Client: The target is peptidoglycan-N-acetylglucosamine deacetylase from a Bacteroidales bacterium.

Target sequence: MNTAEKVVYLTFDDGPIPDITPWVLDLLDKHHIKATFFMVGDNARKYPEIHQMVIAQGHRIGNHTYNHIRGSEYLSENYLANVEKAGELLNTDLFRPPHGHMRYAQYIMLKSRYRIIMWDLVTRDYSNKLNGKQVFRKVKRYIRNGSIITFHDSLKAERNMKYALPRSLEWIREQGFTFGLL

Starting minibinder: QQTAKEIIKEIIELGIGVGPDDEIPIDESEPGAKEVLRLFKDYNRYANKFFNAETEEEDLKYHDKMLETKAKLQ

Consultant: Every structure here is a computed model, and every binding outcome is a prediction rather than a measurement.

Client: What does G19D do in the binder?

Consultant: Gly19 sits in a loop, where its backbone hydrogen-bonds to the target's His101. The swap is predicted to strengthen binding, so this becomes the working design. Asp19 has no steady partner, though the binder's Phe51 now reaches His101. The contacts don't clearly explain the gain.

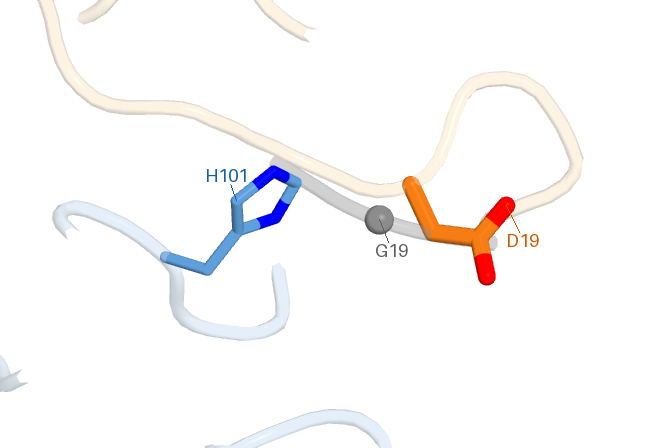
G19D beside target His101, with the old side chain gray, the new one orange and target residues blue. In every panel, a dashed line is a polar contact in that particular model; the text goes by what most predictions agree on, which may be fewer bonds.

Client: What about G17Y/H63Y together?

Consultant: The binder's loop residue Gly17 pairs backbone to backbone with target Gly100 and Met102. His63, in helix 3, hydrogen-bonds to the target's Asp120 backbone and rests against Tyr142. Predicted affinity stays about level, and neither swap is kept. Tyr17 preserves the pairing and adds contact with His101, while Tyr63 adds a hydrogen bond to the target's Leu121 backbone. The binder's Phe51 leaves Gly100 and His101, so gains and losses may cancel.

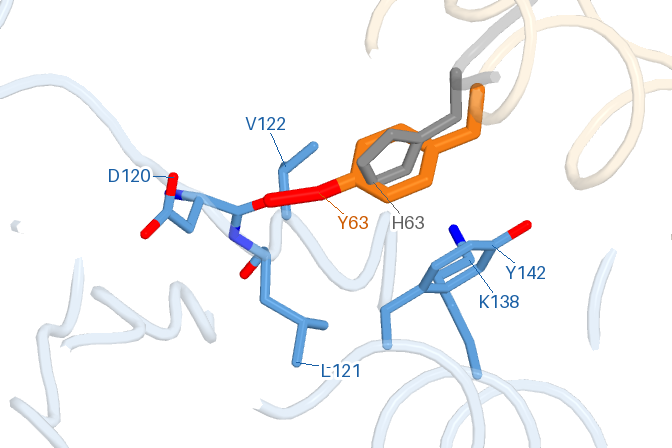
H63Y with target Asp120, Leu121, Val122, Lys138 and Tyr142.

Client: And V18H, in the loop after helix 1?

Consultant: Val18 only brushes the target's His101, Met102 and Tyr104. Predicted affinity falls, so valine stays. His18 just grazes His101, while the binder's Gln2 loses target Lys111 and its Ile7 loses target Tyr107 and Ile108. This suggests that a loop residue with little contact of its own can affect how helix 1 sits.

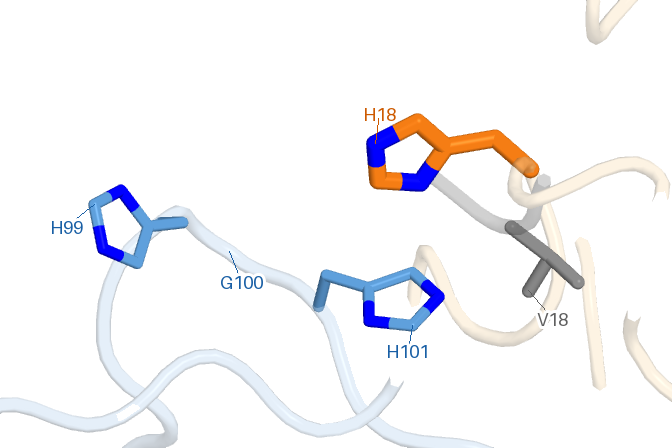
V18H near target His99, Gly100 and His101, with the old binder laid onto the new pose.

Client: How does E23Q fare?

Consultant: Glu23 is a loop residue with no lasting hold on the target. Predicted binding is essentially unchanged, and the working design stands. Gln23 finds no partner either, so this charge probably matters little to the interface.

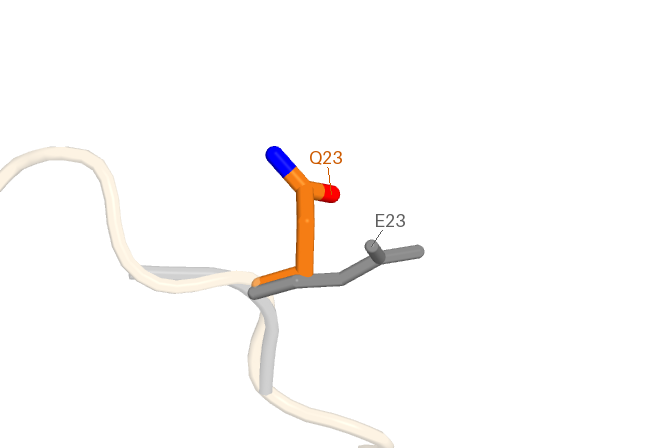
E23Q, with no target residue close enough to be drawn.

Client: What happens with L14F?

Consultant: Leu14, in helix 1, leans on the target's Tyr107. Phenylalanine is predicted to weaken binding and is dropped. Its ring only skims target Tyr107 and Met118, and the binder's Gln2 and Ile7 lose the same contacts as with V18H. The rigid ring may fit this surface less well than a branched side chain.

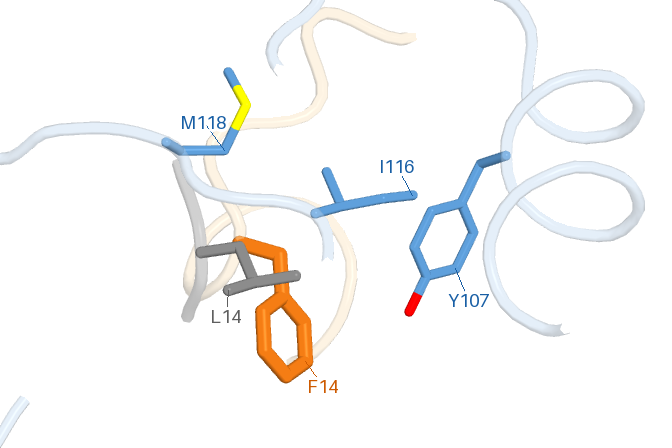
L14F with target Tyr107, Ile116 and Met118.

Client: And I16Y?

Consultant: The loop's Ile16 nestles against a hydrophobic patch formed by target Met102, Tyr107 and Met118. Predicted affinity falls sharply, so isoleucine stays. Tyr16 gives up that patch to touch and hydrogen-bond with target His101. The binder shifts, and its Gln2 and Ile7 again lose contacts. The patch likely suits a compact nonpolar side chain better than a long ring with a polar tip.

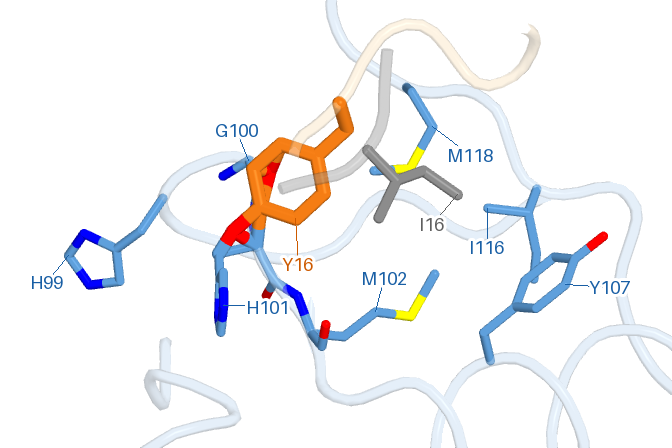
I16Y with target residues including His101, Met102, Tyr107 and Met118.

Client: What does G17M do?

Consultant: Gly17 has its backbone hydrogen bonds to target Gly100 and Met102, but no side chain to offer. Predicted affinity rises, and G17M joins G19D in the working design. Met17 retains those bonds and lays its side chain over Gly100 and His101. Elsewhere, binder Ile8 meets target Tyr104, binder Phe51 moves to target Val122, and the binder's Ala53 backbone bonds to target Arg124. The added surface probably helps. Tyr17 made some of the same gains without a predicted benefit, but it came with H63Y, which clouds the comparison.

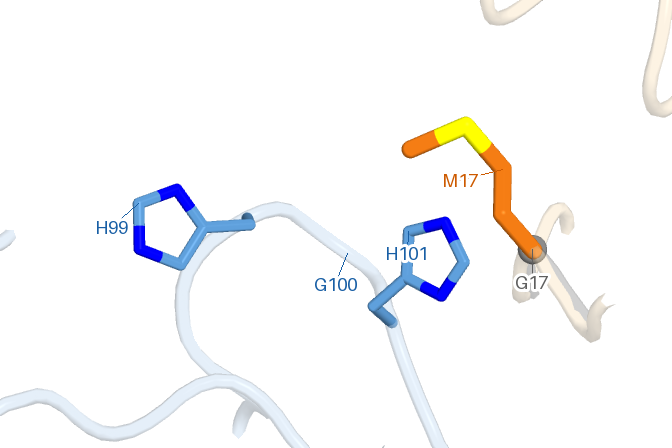
G17M with target His99, Gly100 and His101.

Client: How about E10D?

Consultant: Glu10, in helix 1, touches and hydrogen-bonds to target Tyr107 and forms a salt bridge with Lys111. Predicted affinity hardly moves, and the swap is not kept. The shorter Asp10 loses both bonds and only grazes Tyr107. Those polar links may be worth little because water competes for them.

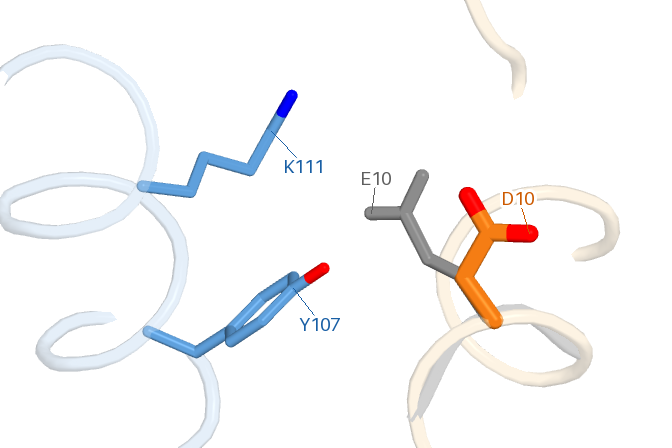
E10D with target Tyr107 and Lys111.

Client: And the opposite exchange, D22E?

Consultant: The loop's Asp22 lies against target Arg103, forms a salt bridge with it and hydrogen-bonds to the Tyr104 backbone. This design is predicted to bind about equally well, so aspartate remains. Glu22 keeps the hydrogen bond but trades the salt bridge for more contact with Tyr104, apparently an even exchange.

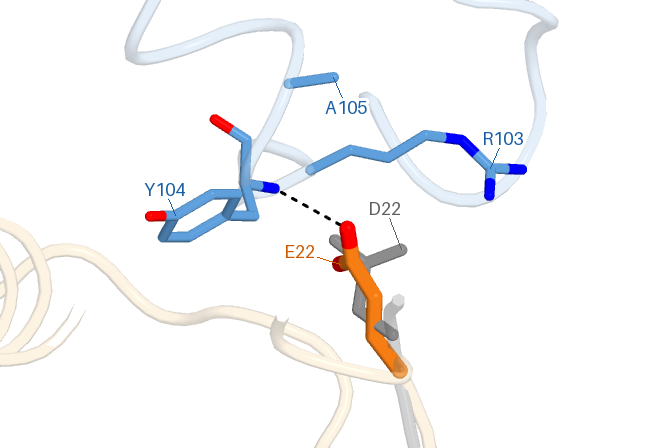
D22E with target Arg103, Tyr104 and Ala105.

Client: What comes of I7Y?

Consultant: Ile7, in helix 1, sits against target Tyr104, Tyr107 and Ile108. There is no real change in predicted affinity, and isoleucine stays. Tyr7 still covers Tyr104 and Ile108 but reaches Lys111 instead of Tyr107, while the binder's Gln2 loses its bond to that lysine. There seems to be room for a ring here, but no reward.

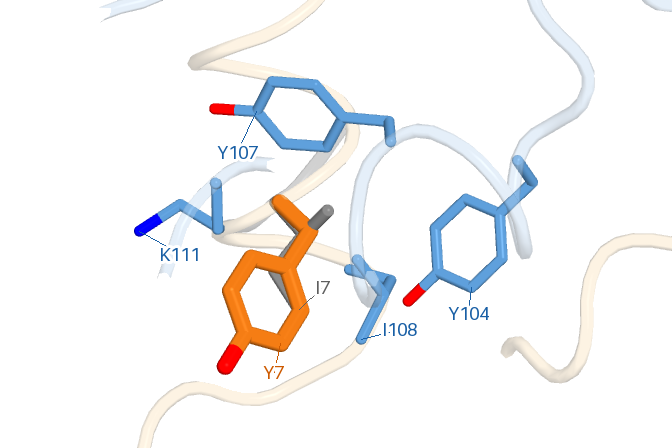
I7Y with target Tyr104, Tyr107, Ile108 and Lys111.

Client: What about D19L?

Consultant: In the current working design, Asp19 touches the target's Ser72. Leucine is predicted to weaken binding greatly and is discarded. Leu19 contacts target Ser72, His101 and Arg103, but the binder shifts, and its Gln2 and Ile7 lose their hold on target Lys111, Tyr107 and Ile108. A greasy side chain may draw the loop into a position that costs helix 1, as glycine and aspartate apparently do not.

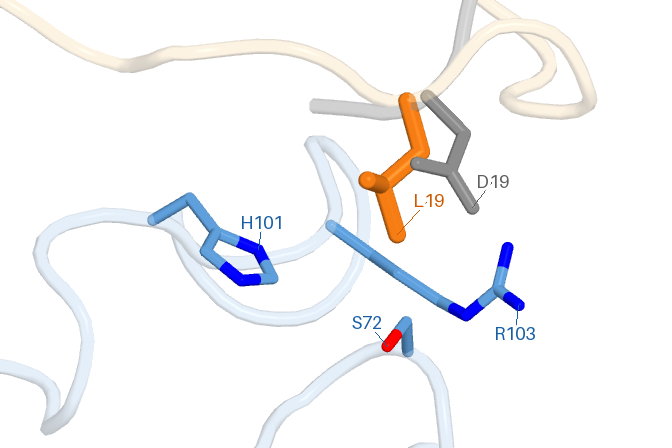
D19L with target Ser72, His101 and Arg103.

Client: How does L60F/H63F do in helix 3?

Consultant: Leu60 rests on target Arg141 and Tyr142, with a backbone hydrogen bond to the latter. His63 also touches Tyr142 and bonds to the target's Asp120 backbone. The pair is predicted to strengthen binding, and both enter the working design. Phe60 keeps leucine's contacts and adds target Lys138. Phe63 gives up the Asp120 bond but touches target Trp119 as well as Tyr142, and the binder's Asp19 backbone now bonds to target His101. Broader nonpolar contact with aromatic rings and the stems of basic side chains probably helps, though neither swap can take sole credit.

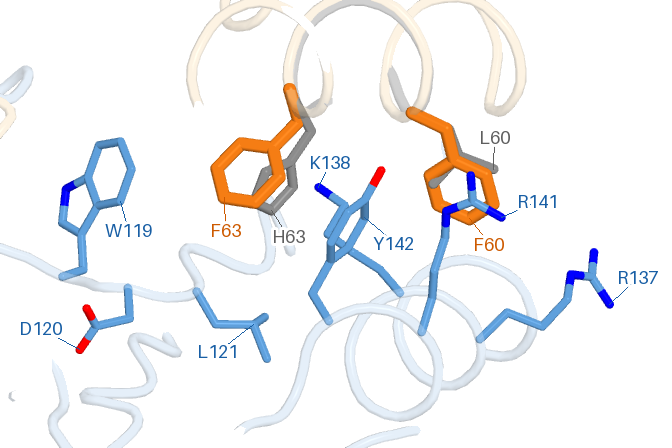
L60F/H63F with target residues including Trp119, Asp120, Lys138, Arg141 and Tyr142.

Client: And I7L?

Consultant: Ile7 still lies against target Tyr104, Tyr107 and Ile108. Predicted affinity holds steady, and the working design is unchanged. Like tyrosine, Leu7 exchanges Tyr107 for Lys111, and the binder's Asp19 loses contacts with target His101. Position 7 appears to tolerate several hydrophobic shapes.

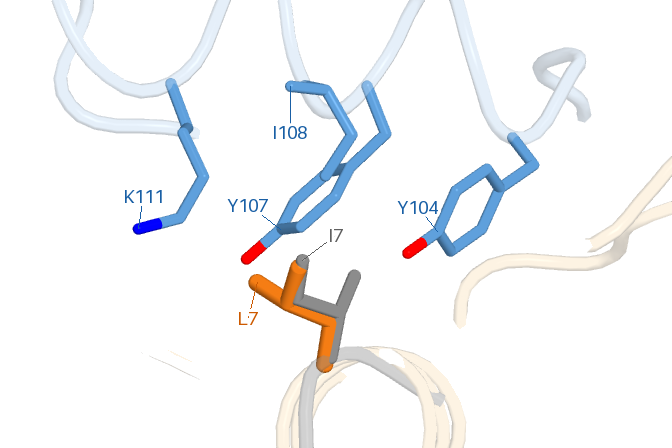
I7L with target Tyr104, Tyr107, Ile108 and Lys111.

Client: What does F63L do?

Consultant: Phe63 touches the target's Trp119 and Tyr142. The swap leaves predicted binding much as it is, so phenylalanine stays. Leu63 keeps only Tyr142, and the binder's Met66 also loses Trp119. That suggests neither a ring at 63 nor these tryptophan contacts are essential.

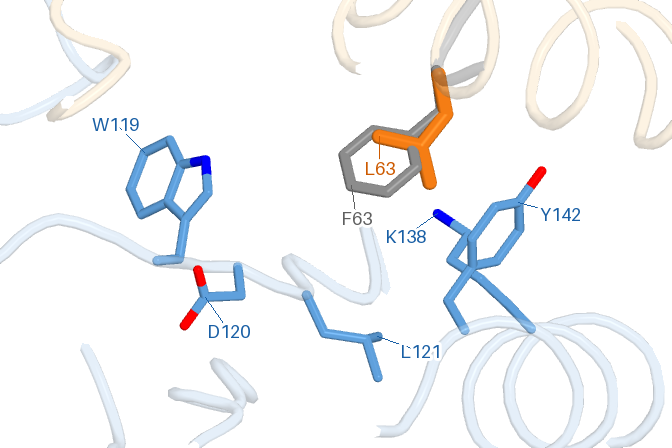
F63L with target Trp119, Asp120, Leu121, Lys138 and Tyr142.

Client: What about I11W/E56I?

Consultant: Ile11, in helix 1, touches target Tyr107. Glu56, in helix 3, lies along target Gln134 and Arg137, forming a salt bridge with the arginine. Predicted affinity falls, and neither swap is kept. Trp11 adds target Tyr104, but binder Ile8, Leu14 and Ile16 lose target Tyr104, Tyr107 and Met102, respectively. Ile56 touches target Leu130 and Gln134, without the salt bridge. Crowding by tryptophan, the lost charge or both could be responsible.

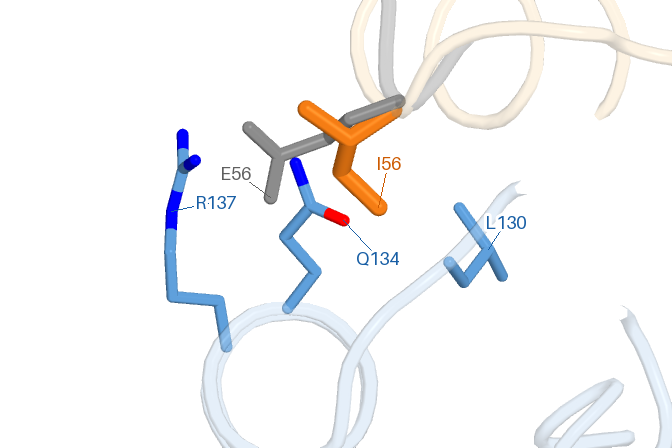
E56I with target Leu130, Gln134 and Arg137.

Client: How does F60Y fare?

Consultant: Phe60 lies across target Lys138, Arg141 and Tyr142, its backbone bonded to that tyrosine. Predicted affinity is about the same, and phenylalanine remains. Tyr60 reproduces those contacts, and its hydroxyl gains no hydrogen bond to the target, so the shared ring likely does the work.

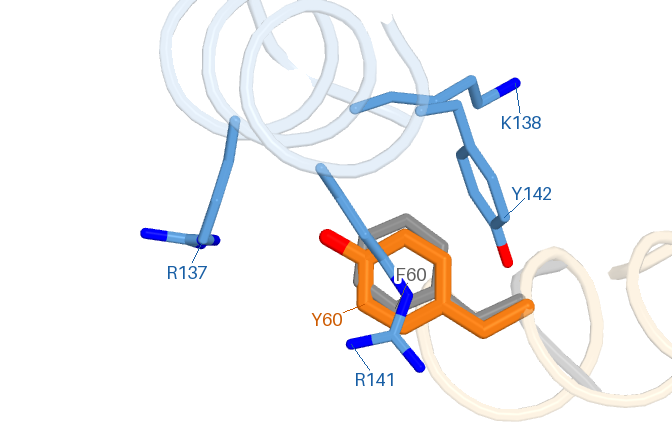
F60Y with target Arg137, Lys138, Arg141 and Tyr142.

Client: And A4F?

Consultant: Ala4, early in helix 1, makes only glancing contact with target Tyr104. The swap is predicted neither to strengthen nor to weaken binding appreciably, and is left out. Phe4 also just brushes Tyr104, so this position probably lies too near the rim for bulk to help.

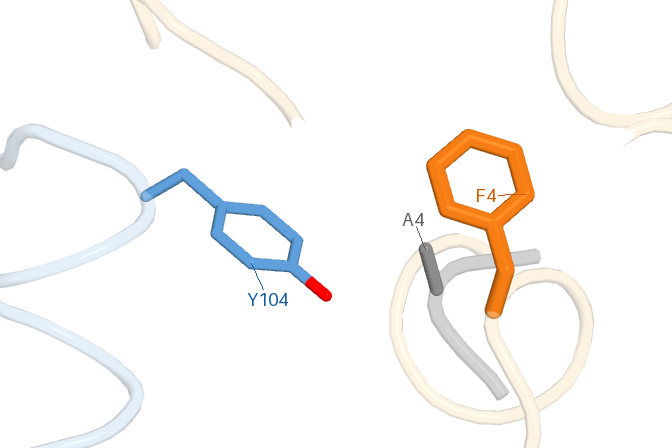
A4F with target Tyr104.

Client: Which design is best overall?

Consultant: The one carrying G17M/G19D/L60F/H63F. It is predicted to bind far more strongly than the starting design, and its interface is modeled with confidence.

Final sequence: QQTAKEIIKEIIELGIMVDPDDEIPIDESEPGAKEVLRLFKDYNRYANKFFNAETEEEDFKYFDKMLETKAKLQ

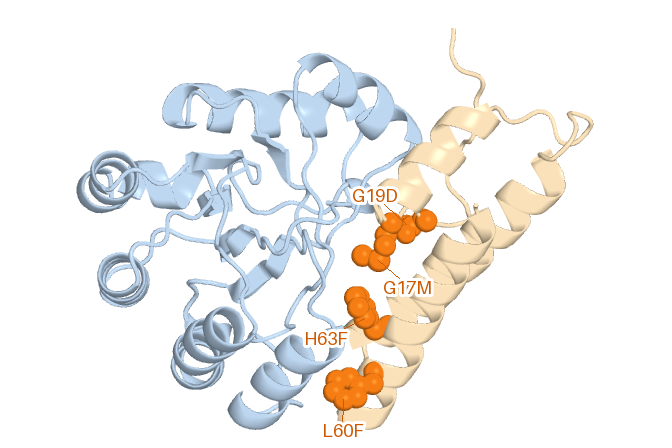
The whole final complex, with the target pale blue, the binder pale orange and the side chains that differ from the start as orange spheres.

Client: So what does this target want from a binder?

Consultant: The predictions favor moderately sized hydrophobic side chains at binder positions 7, 8, 11 and 14, facing target Tyr104, Tyr107 and Ile108, with some freedom at 7. In the following loop, they favor Ile16 on the target's Met102, Tyr107 and Met118 patch, and Met17 with its backbone paired to target Gly100 and Met102. Valine suits 18 and aspartate 19, while either acidic residue serves at 22, beside target Arg103.

Further along, binder Phe50 and Phe51 cover target Val122 and Arg124. Helix 3 does best with phenylalanine or tyrosine at 60 and a nonpolar residue at 63, both against target Tyr142. Around them, binder Glu56, Asp59 and Asp64 pair with the target's Arg137, Arg124, Lys138 and Arg141, though no swap isolates their worth.

Above all, the predictions argue against tyrosine at 16 and leucine at 19, and also against phenylalanine at 14, histidine at 18 and the I11W/E56I pair. Each of those designs loses some contact between helix 1 and the target's tyrosines, so a new local contact seems a poor trade if it unsettles that helix.